Binder design against 6,7-dimethyl-8-ribityllumazine synthase

The target is 6,7-dimethyl-8-ribityllumazine synthase from Verrucomicrobiota.

Target sequence: MSRLSPEPSNIDGSDFRVAIVAARYNQIYVDGLLFGVQAALAKAGVLEEKIIIERVPGSNELPIAARLMAGKADFDAIVALGVIIAGGTKHFELVADSSNIGLQQVALELGIPVVNGVIVGDNEDLVKERCVGRIPKGAEFGQCALEMAQLRRDYR

Starting minibinder: LKIEFYELEDGAKKVVITDEDAGGKGYVQMMIKKLDDGKVFRPGLELVENGTKSTFKVFTIEEARKEIEENKKESKIYEAALEALEELLKQ

Folding the sequences together gives this model.
């Protein structure tokens, strides 16, 4: 009766190919997320040479980069990583919304899971805790990628 | 250098070492989480001062120590990384 709980499943990722597209803006925080994703993928057996990473200037570039990567190889999942910290105007919310919509559109158009790993925070402390501190968001994004990659394979 | 230790909610232990004089561009992150076969996660990070390189590898503790030792002569941040690795292992 615990099927309703999301179990951290023992997904065998040894045959997966995973794309990661990571923004350079706020790089130390994005690299903290990337670190957690890579660790989760490695724990599941995804081979280092099957993890393809591209860097882009900012979160607005994540959707098109994901689309371009998918044109070059068959990926089981794509993880998009970015960090947007509030700057005192609503502009950061518009950037976050645009990126989110673009990532979802790429996923649906290509039939490839795209994990939205863009962290949006009101201040640097909230972002730091999730990206490099105690909250393992990167690992959570990696686990999401594994589960969705498996789901995609189950329905191919 | 700014050195910050974390214990993550999933049981991993992490250190972040930042060269504050490099405007946040020089850093190392190391994470230790034991696996059933005694391996640990240590994603490879490098000094991000004159270029960007992100390296991920699963190391045994001895492999991680050796890699840091081989690089410590070239960077203060790698000297601090060796001390930080030993501190993580005490816990």
């Amino acid at each position: 009766m615990s099927r309703l709980s999301p179990e951290p499943s023992n997904i065998d990722g040894s045959d997966f190919r995973v794309a990661i597209v990571a923004a350079r803006y706020n790089q130390i925080y994005v690299d903290g997320l990337l670190f957690g994703v890579q660790a989760a993928l490695a724990k599941a057996g995804v081979l280092e040479e099957k993890i393809i990473i591209e860097r882009v200037p900012g979160s607005n570039e994540l959707p098109i980069a994901a689309r371009l990567m998918a044109g070059k190889a068959d990926f089981d999942a794509i993880v998009a990583l970015g960090v947007i910290i509030a700057g005192g105007t609503k502009h950061f919310e518009l950037v976050a919304d645009s990126s989110n919509i673009g990532l979802q559109q790429v996923a649906l158009e290509l039939g490839i899971p795209v994990v939205n790993g863009v962290i949006v925070g009101d201040n640097e402390d909230l972002v730091k805790e999730r990206c490099v501190g105690r909250i393992p968001k990167g690992a959570e994004f990696g686990q999401c990628a594994l589960e969705m990659a498996q789901l995609r394979r189950d329905y191919r | 250098l700014k050195i910050e230790f974390y214990e993550l909610e999933d049981g991993a232990k992490k250190v972040v070492i930042t060269d504050e004089d490099a405007g946040g561009k020089g850093y190392v992150q190391m994470m230790i989480k034991k696996l059933d076969d005694g391996k640990v996660f240590r994603p490879g990070l490098e000094l991000v001062e004159n270029g960007t390189k992100s390296t991920f590898k699963v190391f045994t503790i001895e492999e991680a120590r050796k890699e840091i030792e081989e690089n410590k002569k070239e960077s203060k941040i790698y000297e601090a990384a060796l001390e930080a690795l030993e501190e993580l292992l005490k816990q």

All structures and binding effects described here are predicted by computation, and none has been measured.

E4R+E9D+L45I probably leaves the binder binding less tightly than the starting design, which stays as the template, the best design so far. In the template, Glu4 on strand 1 forms a salt bridge with target Lys128, loop residue Glu9 makes a backbone hydrogen bond with target Arg134, and Leu45 on strand 4 grazes target Phe35. The mutant cannot be placed reliably on the target. Facing a lysine with arginine could turn attraction into repulsion, but the three swaps cannot be judged separately.

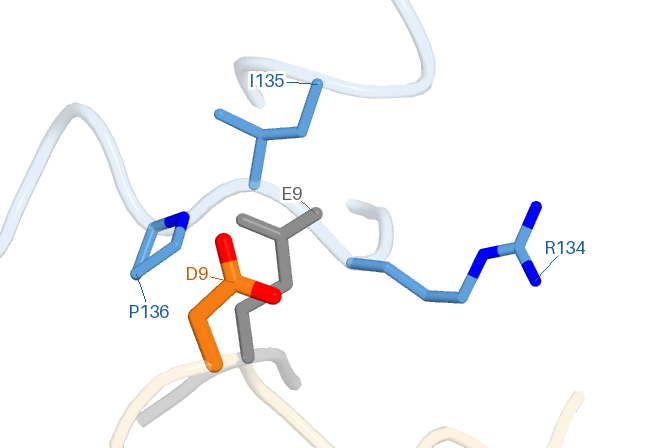
E9D is shown near target Arg134, Ile135 and Pro136, with the old side chain gray, the new one orange and target residues blue. These views use one predicted model apiece and draw its polar contacts as dashes; the description keeps to bonds found in a majority of the models.

Following L47E, the target is predicted to be bound far better, and this mutant becomes the template. Position 47, on binder strand 4, makes no lasting contact as either leucine or glutamate, but the binder shifts on the target. Its Lys14 gains a hydrogen bond to the backbone of target Gly133, its Val16 meets target Val132, and its Glu20 meets target Ile28. Meanwhile, binder Leu8 leaves target Gly133 and Pro136, and binder Asp10 no longer packs against that proline. The benefit seems indirect, and the contacts do not reveal why the binder moves.

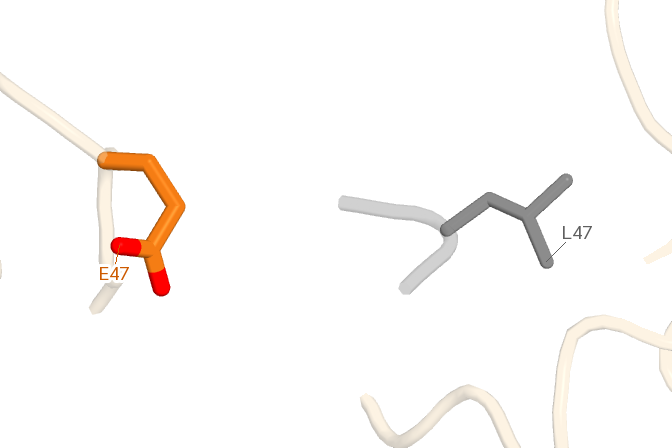
L47E is shown with the old binder laid onto the new pose, and no target residue is close enough to be drawn.

After E9A+F41M+F56L, the computed affinity is far lower, and the swaps are dropped. The template's Glu9 only brushes target Arg134, but both phenylalanines are well engaged. Phe41 on strand 4 rests on target Ala39 and Ala42. Phe56 on strand 5 lies against target Gln38, Ala42, Glu48 and Ile51, with a backbone hydrogen bond to that glutamate. No dependable complex emerges for the mutant. Removing two broad rings from the same stretch of target helix is a plausible cause, though neither loss is isolated here.

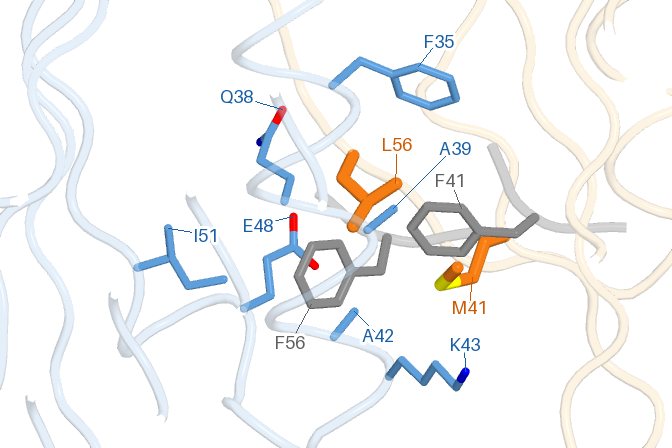
F56L and F41M are shown among target Phe35, Gln38, Ala39, Ala42, Glu48 and Ile51.

With P43A, the binder's modelled hold on the target loosens sharply, so the template stands. Pro43 on binder strand 4 sits against target Phe35 and Gln38, and with alanine there the binding arrangement becomes uncertain. Alanine offers less surface and frees a backbone that proline constrains, and either change might matter with these neighboring residues.

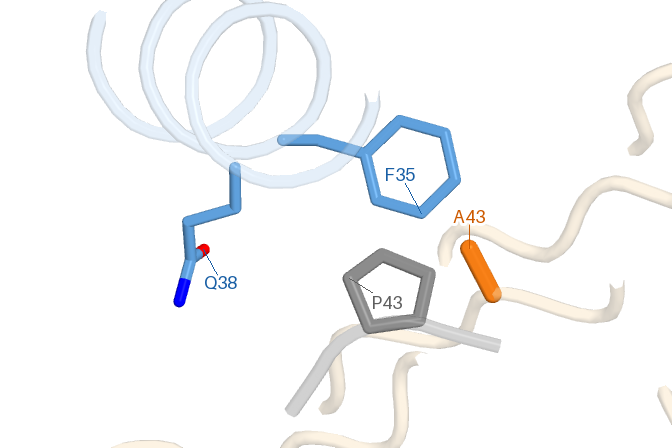
P43A is shown beside target Phe35 and Gln38.

Y27F probably leaves the binder binding about as tightly as the template, and it is not kept. Tyr27 on binder strand 3 contacts target Gln27, Ile28 and Asp31, hydrogen bonding to the Gln27 backbone and to Asp31. Phenylalanine retains only the packing against Gln27 and Ile28, while binder Glu9 picks up target Ile135. The hydroxyl appears dispensable, perhaps because its bonds to the target merely replace bonds to water.

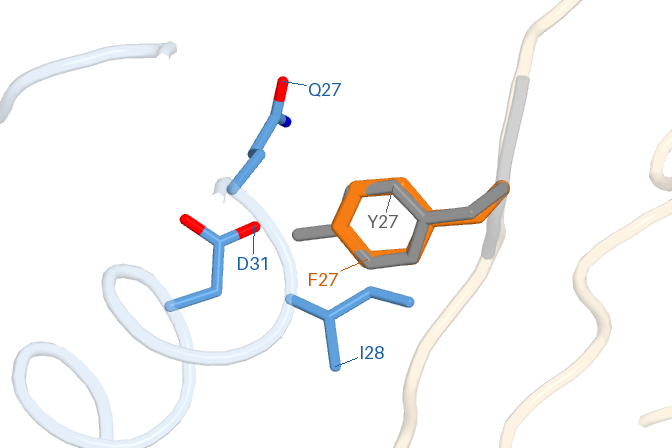
Y27F is shown with target Gln27, Ile28 and Asp31.

Following K33L+R42I+P43A, the target is expected to be bound better, and all three swaps enter the template. On binder strand 3, Lys33 has no persistent contact, whereas Leu33 just reaches target Ala39. Position 42 on strand 4 stays clear of the target as either residue. Ala43 keeps the proline's contact with target Phe35 but gives up Gln38. Binder Tyr27 also loses both hydrogen bonds, and binder Gly44 loses its backbone bond to target Gln38.

These contacts do not explain the gain. Since P43A alone is strongly unfavorable, one or both companion swaps apparently change its effect or outweigh it. Isoleucine may support the strand, and shedding two positive charges may help near target Lys43, but neither idea is tested separately.

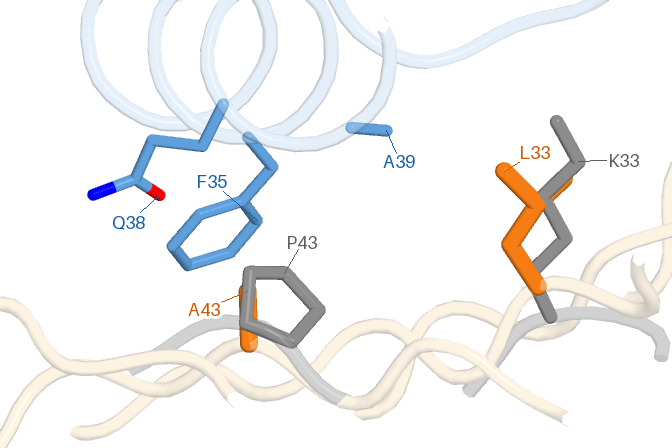
P43A and K33L are shown against target Phe35, Gln38 and Ala39.

After M31Q, the predicted affinity is much lower, and methionine stays. Both side chains reach from binder strand 3 to target Phe35. Binder Thr52 gains a contact with target Arg55, while binder Lys14 loses its bond to target Gly133. Touching the phenylalanine is evidently not enough: a polar amide is probably a poorer partner for that ring than methionine's flexible, nonpolar chain.

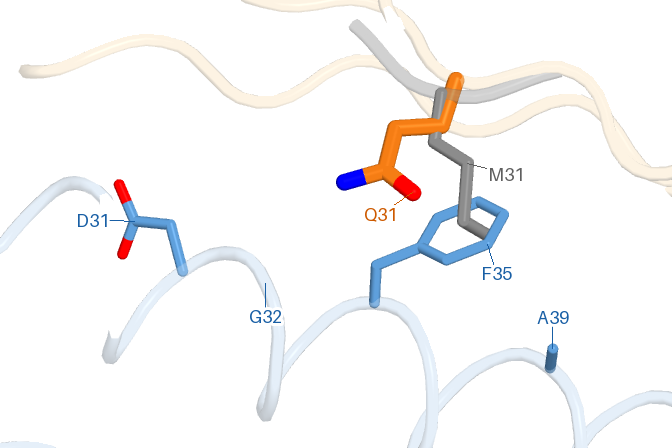
M31Q is shown near target Asp31, Gly32, Phe35 and Ala39.

With Y6R, the computed hold on the target loosens greatly, and the swap is discarded. Tyr6 on binder strand 1 covers target Val132 and Gly133, where a helix gives way to a loop. Arginine keeps only the glycine contact. The salt bridge from binder Glu4 to target Lys128 disappears, as do both bonds from binder Lys14 to the target backbone. The flat ring may seat this edge of the binder so that its polar neighbors line up.

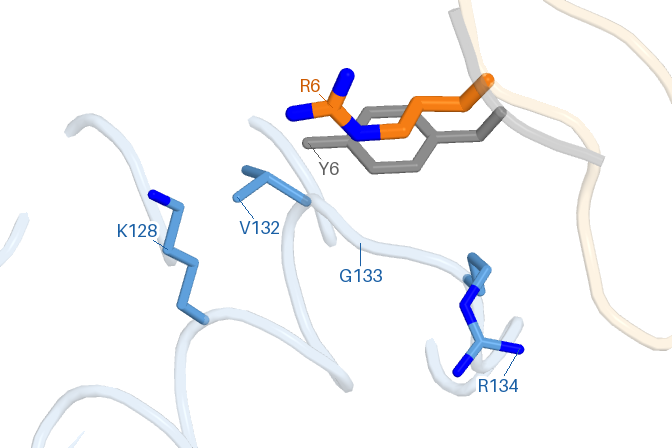
Y6R is shown beside target Lys128, Val132, Gly133 and Arg134.

D10L probably leaves the binder binding much less tightly, so it is not carried forward. Asp10, in the binder's loop between strands 1 and 2, lightly touches target Pro136, and leucine makes no sustained contact. So small a difference does not account for the penalty. Aspartate often stabilizes tight turns, and it may be shaping this loop.

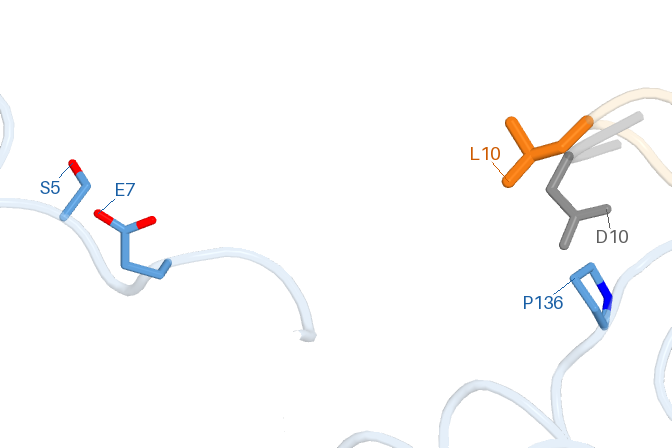
D10L is shown near target Ser5, Glu7 and Pro136.

Following F41M, the target is predicted to be bound worse than by the template, which is retained. Binder Phe41 now spans target Gln38, Ala39 and Ala42, and methionine trades the Ala42 contact for Phe35. Binder Leu8 and Asp10 gain target Pro136, and binder Met31 gains target Gly32. However, binder Tyr6 leaves target Val132, binder Gln29 leaves target Phe35, and binder Lys14 loses its bond to target Gly133. Small alanines leave a shallow surface on the helix, which a rigid ring probably covers better than a flexible chain.

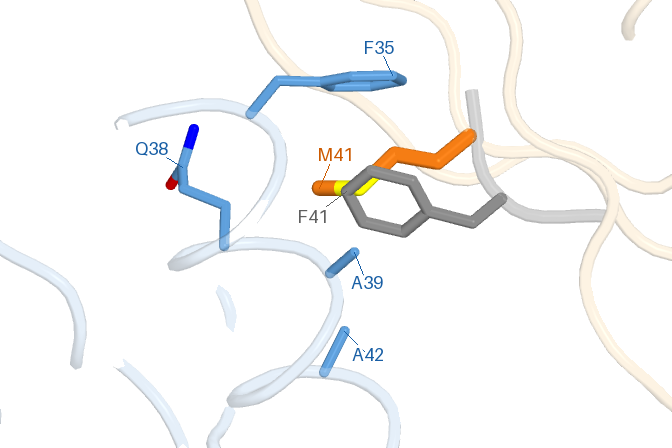
F41M is shown with target Phe35, Gln38, Ala39 and Ala42.

After K2L, the modelled affinity is about the same, and the template keeps its lysine. Lys2 on binder strand 1 lies close to the like charge of target Lys128. Leucine removes that pairing but makes only glancing contact, and binder Glu7 gains a backbone hydrogen bond to target Arg134. The repulsion seems to cost little, perhaps because water and the nearby binder Glu4 soften it.

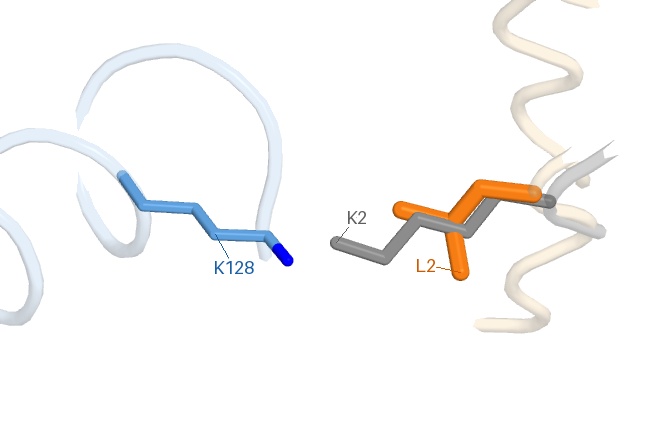
K2L is shown beside target Lys128.

With Y6S, the predicted hold on the target loosens sharply, and tyrosine stays. Serine makes no stable contact with target Val132 or Gly133, both of which the ring covers. Binder Lys14 loses its bonds to their backbone, and binder Val16 comes away from the valine. Neither a short polar residue nor a long charged one replaces Tyr6, which supports a need for its broad packing surface.

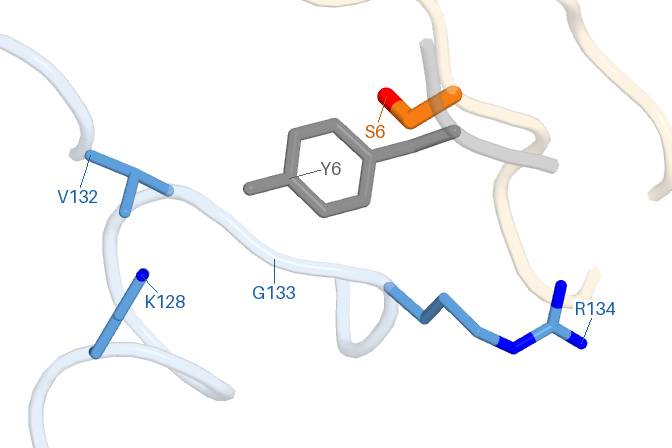
Y6S is shown near target Lys128, Val132, Gly133 and Arg134.

E7V+K14E+Y27L probably leaves the binder binding far less tightly, and the set is dropped. In the template, Glu7 on strand 1 skims target Arg134, Lys14 on strand 2 bonds to the backbone of target Val132 and Gly133, and Tyr27 rests on target Ile28. The mutant has no trustworthy position on the target. K14E is a reasonable suspect, since glutamate cannot donate hydrogen bonds to backbone carbonyls as lysine does, but the other swaps may share the cost.

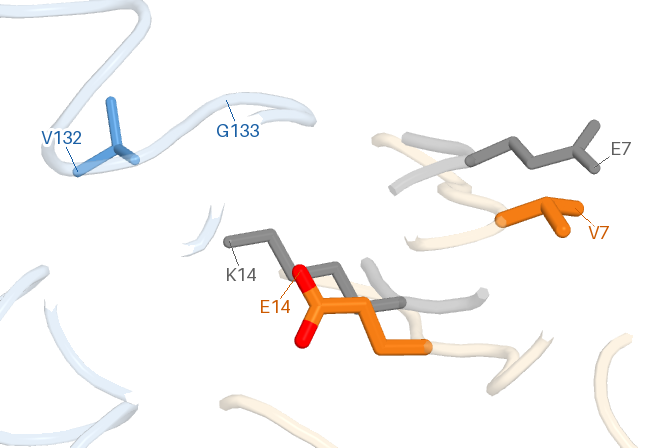
K14E and E7V are shown with target Val132 and Gly133.

Following L45I, the target is expected to be bound better, making this mutant the template. Leu45 on binder strand 4 packs against target Asp31. Isoleucine keeps that contact and adds target Phe35, while binder Tyr27 regains its hydrogen bond to the aspartate. Branching close to the backbone suits a strand and seems to place nonpolar surface nearer the ring. The same swap appears in the unfavorable E4R+E9D+L45I, so the loss there may come from its companions or from the different template.

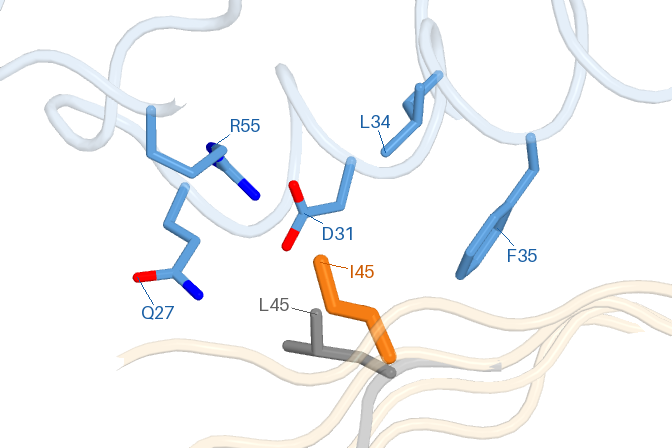
L45I is shown among target Gln27, Asp31, Leu34, Phe35 and Arg55.

After L8Y+Q29R+M31F, the computed affinity is far lower, and none of the swaps is kept. On binder strand 1, Tyr8 adds target Pro136 to the leucine's contact with Arg134. On strand 3, Arg29 abandons the glutamine's contact with target Phe35 for Ile28 and a salt bridge with Asp31. Binder Phe31 touches target Asp31 and Gly32 as well as the methionine's partner, Phe35.

Elsewhere, binder Leu33 and Phe41 gain target Phe35, and binder Tyr6 gains target Lys128, but binder Glu9 leaves target Ile135 and binder Lys14 loses its bond to target Gly133. Three larger side chains may push the binder out of register despite the new contacts, though no single swap can be blamed.

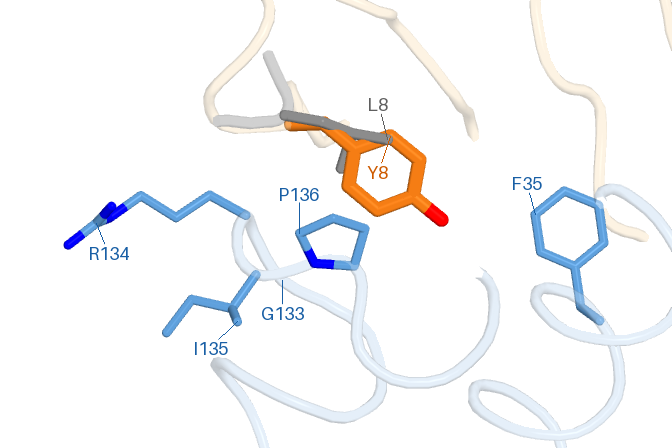
L8Y is shown near target Phe35, Gly133, Arg134, Ile135 and Pro136.

With E20M+T55I+F56M, the modelled hold on the target is essentially unchanged, so the template stands. In a binder loop, Met20 meets target Ile28 just as glutamate does. On strand 5, Ile55 loses the threonine's faint contact with target Glu48. Met56 keeps the phenylalanine's packing against target Gln38, Glu48 and Ile51, but not the Ala42 contact or the backbone bond. Binder Gln29 gains a hydrogen bond to the backbone of target Ile28, while binder Ser54 loses one to target Gln38. A long nonpolar chain may suffice at position 56, unless the other swaps are masking a loss.

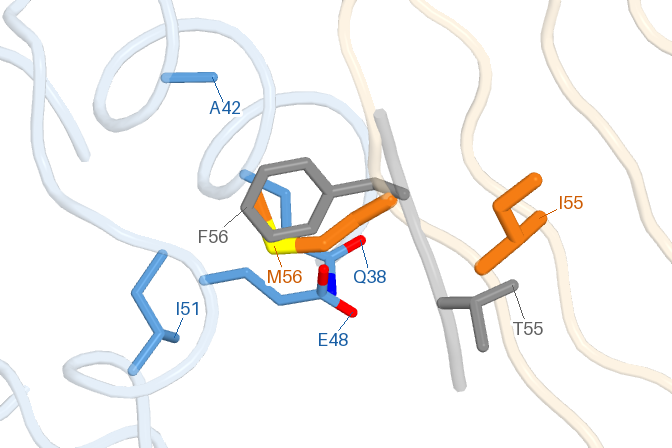
F56M and T55I are shown with target Gln38, Ala42, Glu48 and Ile51.

F41T+A43I+F56H probably leaves the binder binding much less tightly, and the swaps are set aside. Binder Thr41 loses the ring's contacts with target Gln38, Ala39 and Ala42, while binder Ile43 extends beyond target Phe35 to Gln38 and Ala39. Binder His56 keeps target Ala42 and Glu48 but loses Gln38, Ile51 and the backbone bond. Further away, binder Glu9 and Val16 leave target Ile135 and Val132, though binder Ile45 and Thr52 gain target Leu34 and Arg55. Replacing both phenylalanines with smaller, more polar residues likely costs more than the added packing returns, but the effects are not separated.

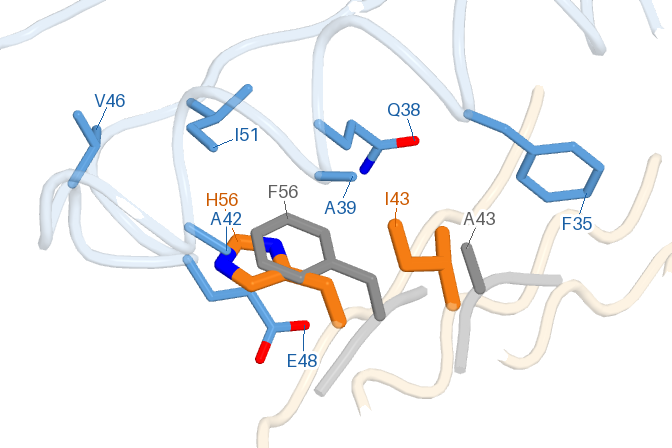
F56H and A43I are shown among target Phe35, Gln38, Ala39, Ala42, Glu48 and Ile51.

The best design overall is the template carrying K33L+R42I+P43A+L45I+L47E. It is predicted to bind far better than the starting design, with a confidently modelled interface.

Final sequence: LKIEFYELEDGAKKVVITDEDAGGKGYVQMMILKLDDGKVFIAGIEEVENGTKSTFKVFTIEEARKEIEENKKESKIYEAALEALEELLKQ

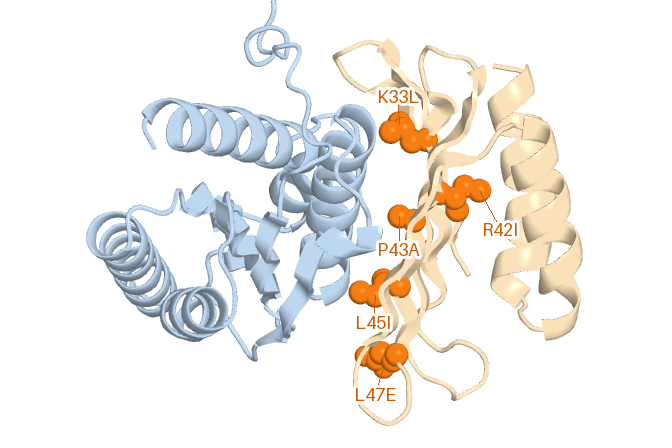
The whole final complex is shown with the target pale blue, the binder pale orange and the side chains that differ from the start as orange spheres.

The predictions favor a binder that lays nonpolar side chains along the target helix around Phe35. That ring is best met by methionine at binder position 31 and isoleucine at 45, with binder Gln29 and Ala43 alongside. Farther along, the target's Ala39 and Ala42 favor phenylalanine at binder position 41, and its Gln38, Glu48 and Ile51 appear to suit a large nonpolar residue at 56. Against target Ile28, either tyrosine or phenylalanine serves at binder position 27.

At the other anchor, target Val132 and Gly133, the predictions favor the ring of binder Tyr6. They also suggest keeping the hydrogen bond donor at binder Lys14 and the acidic Glu4 opposite target Lys128, although neither is changed on its own. Binder Glu47 and Asp10 are favored despite little or no direct contact, and Ala43 only together with Leu33 and Ile42.

The changes to avoid, on these predictions, are a polar amide at binder position 31, loss of the ring at 6 or 41, leucine at 10, and enlarging 8, 29 and 31 together. Several unfavorable mutants add contacts while loosening the binder at target Val132 and Gly133, so new packing seems worthwhile only when both anchors stay seated.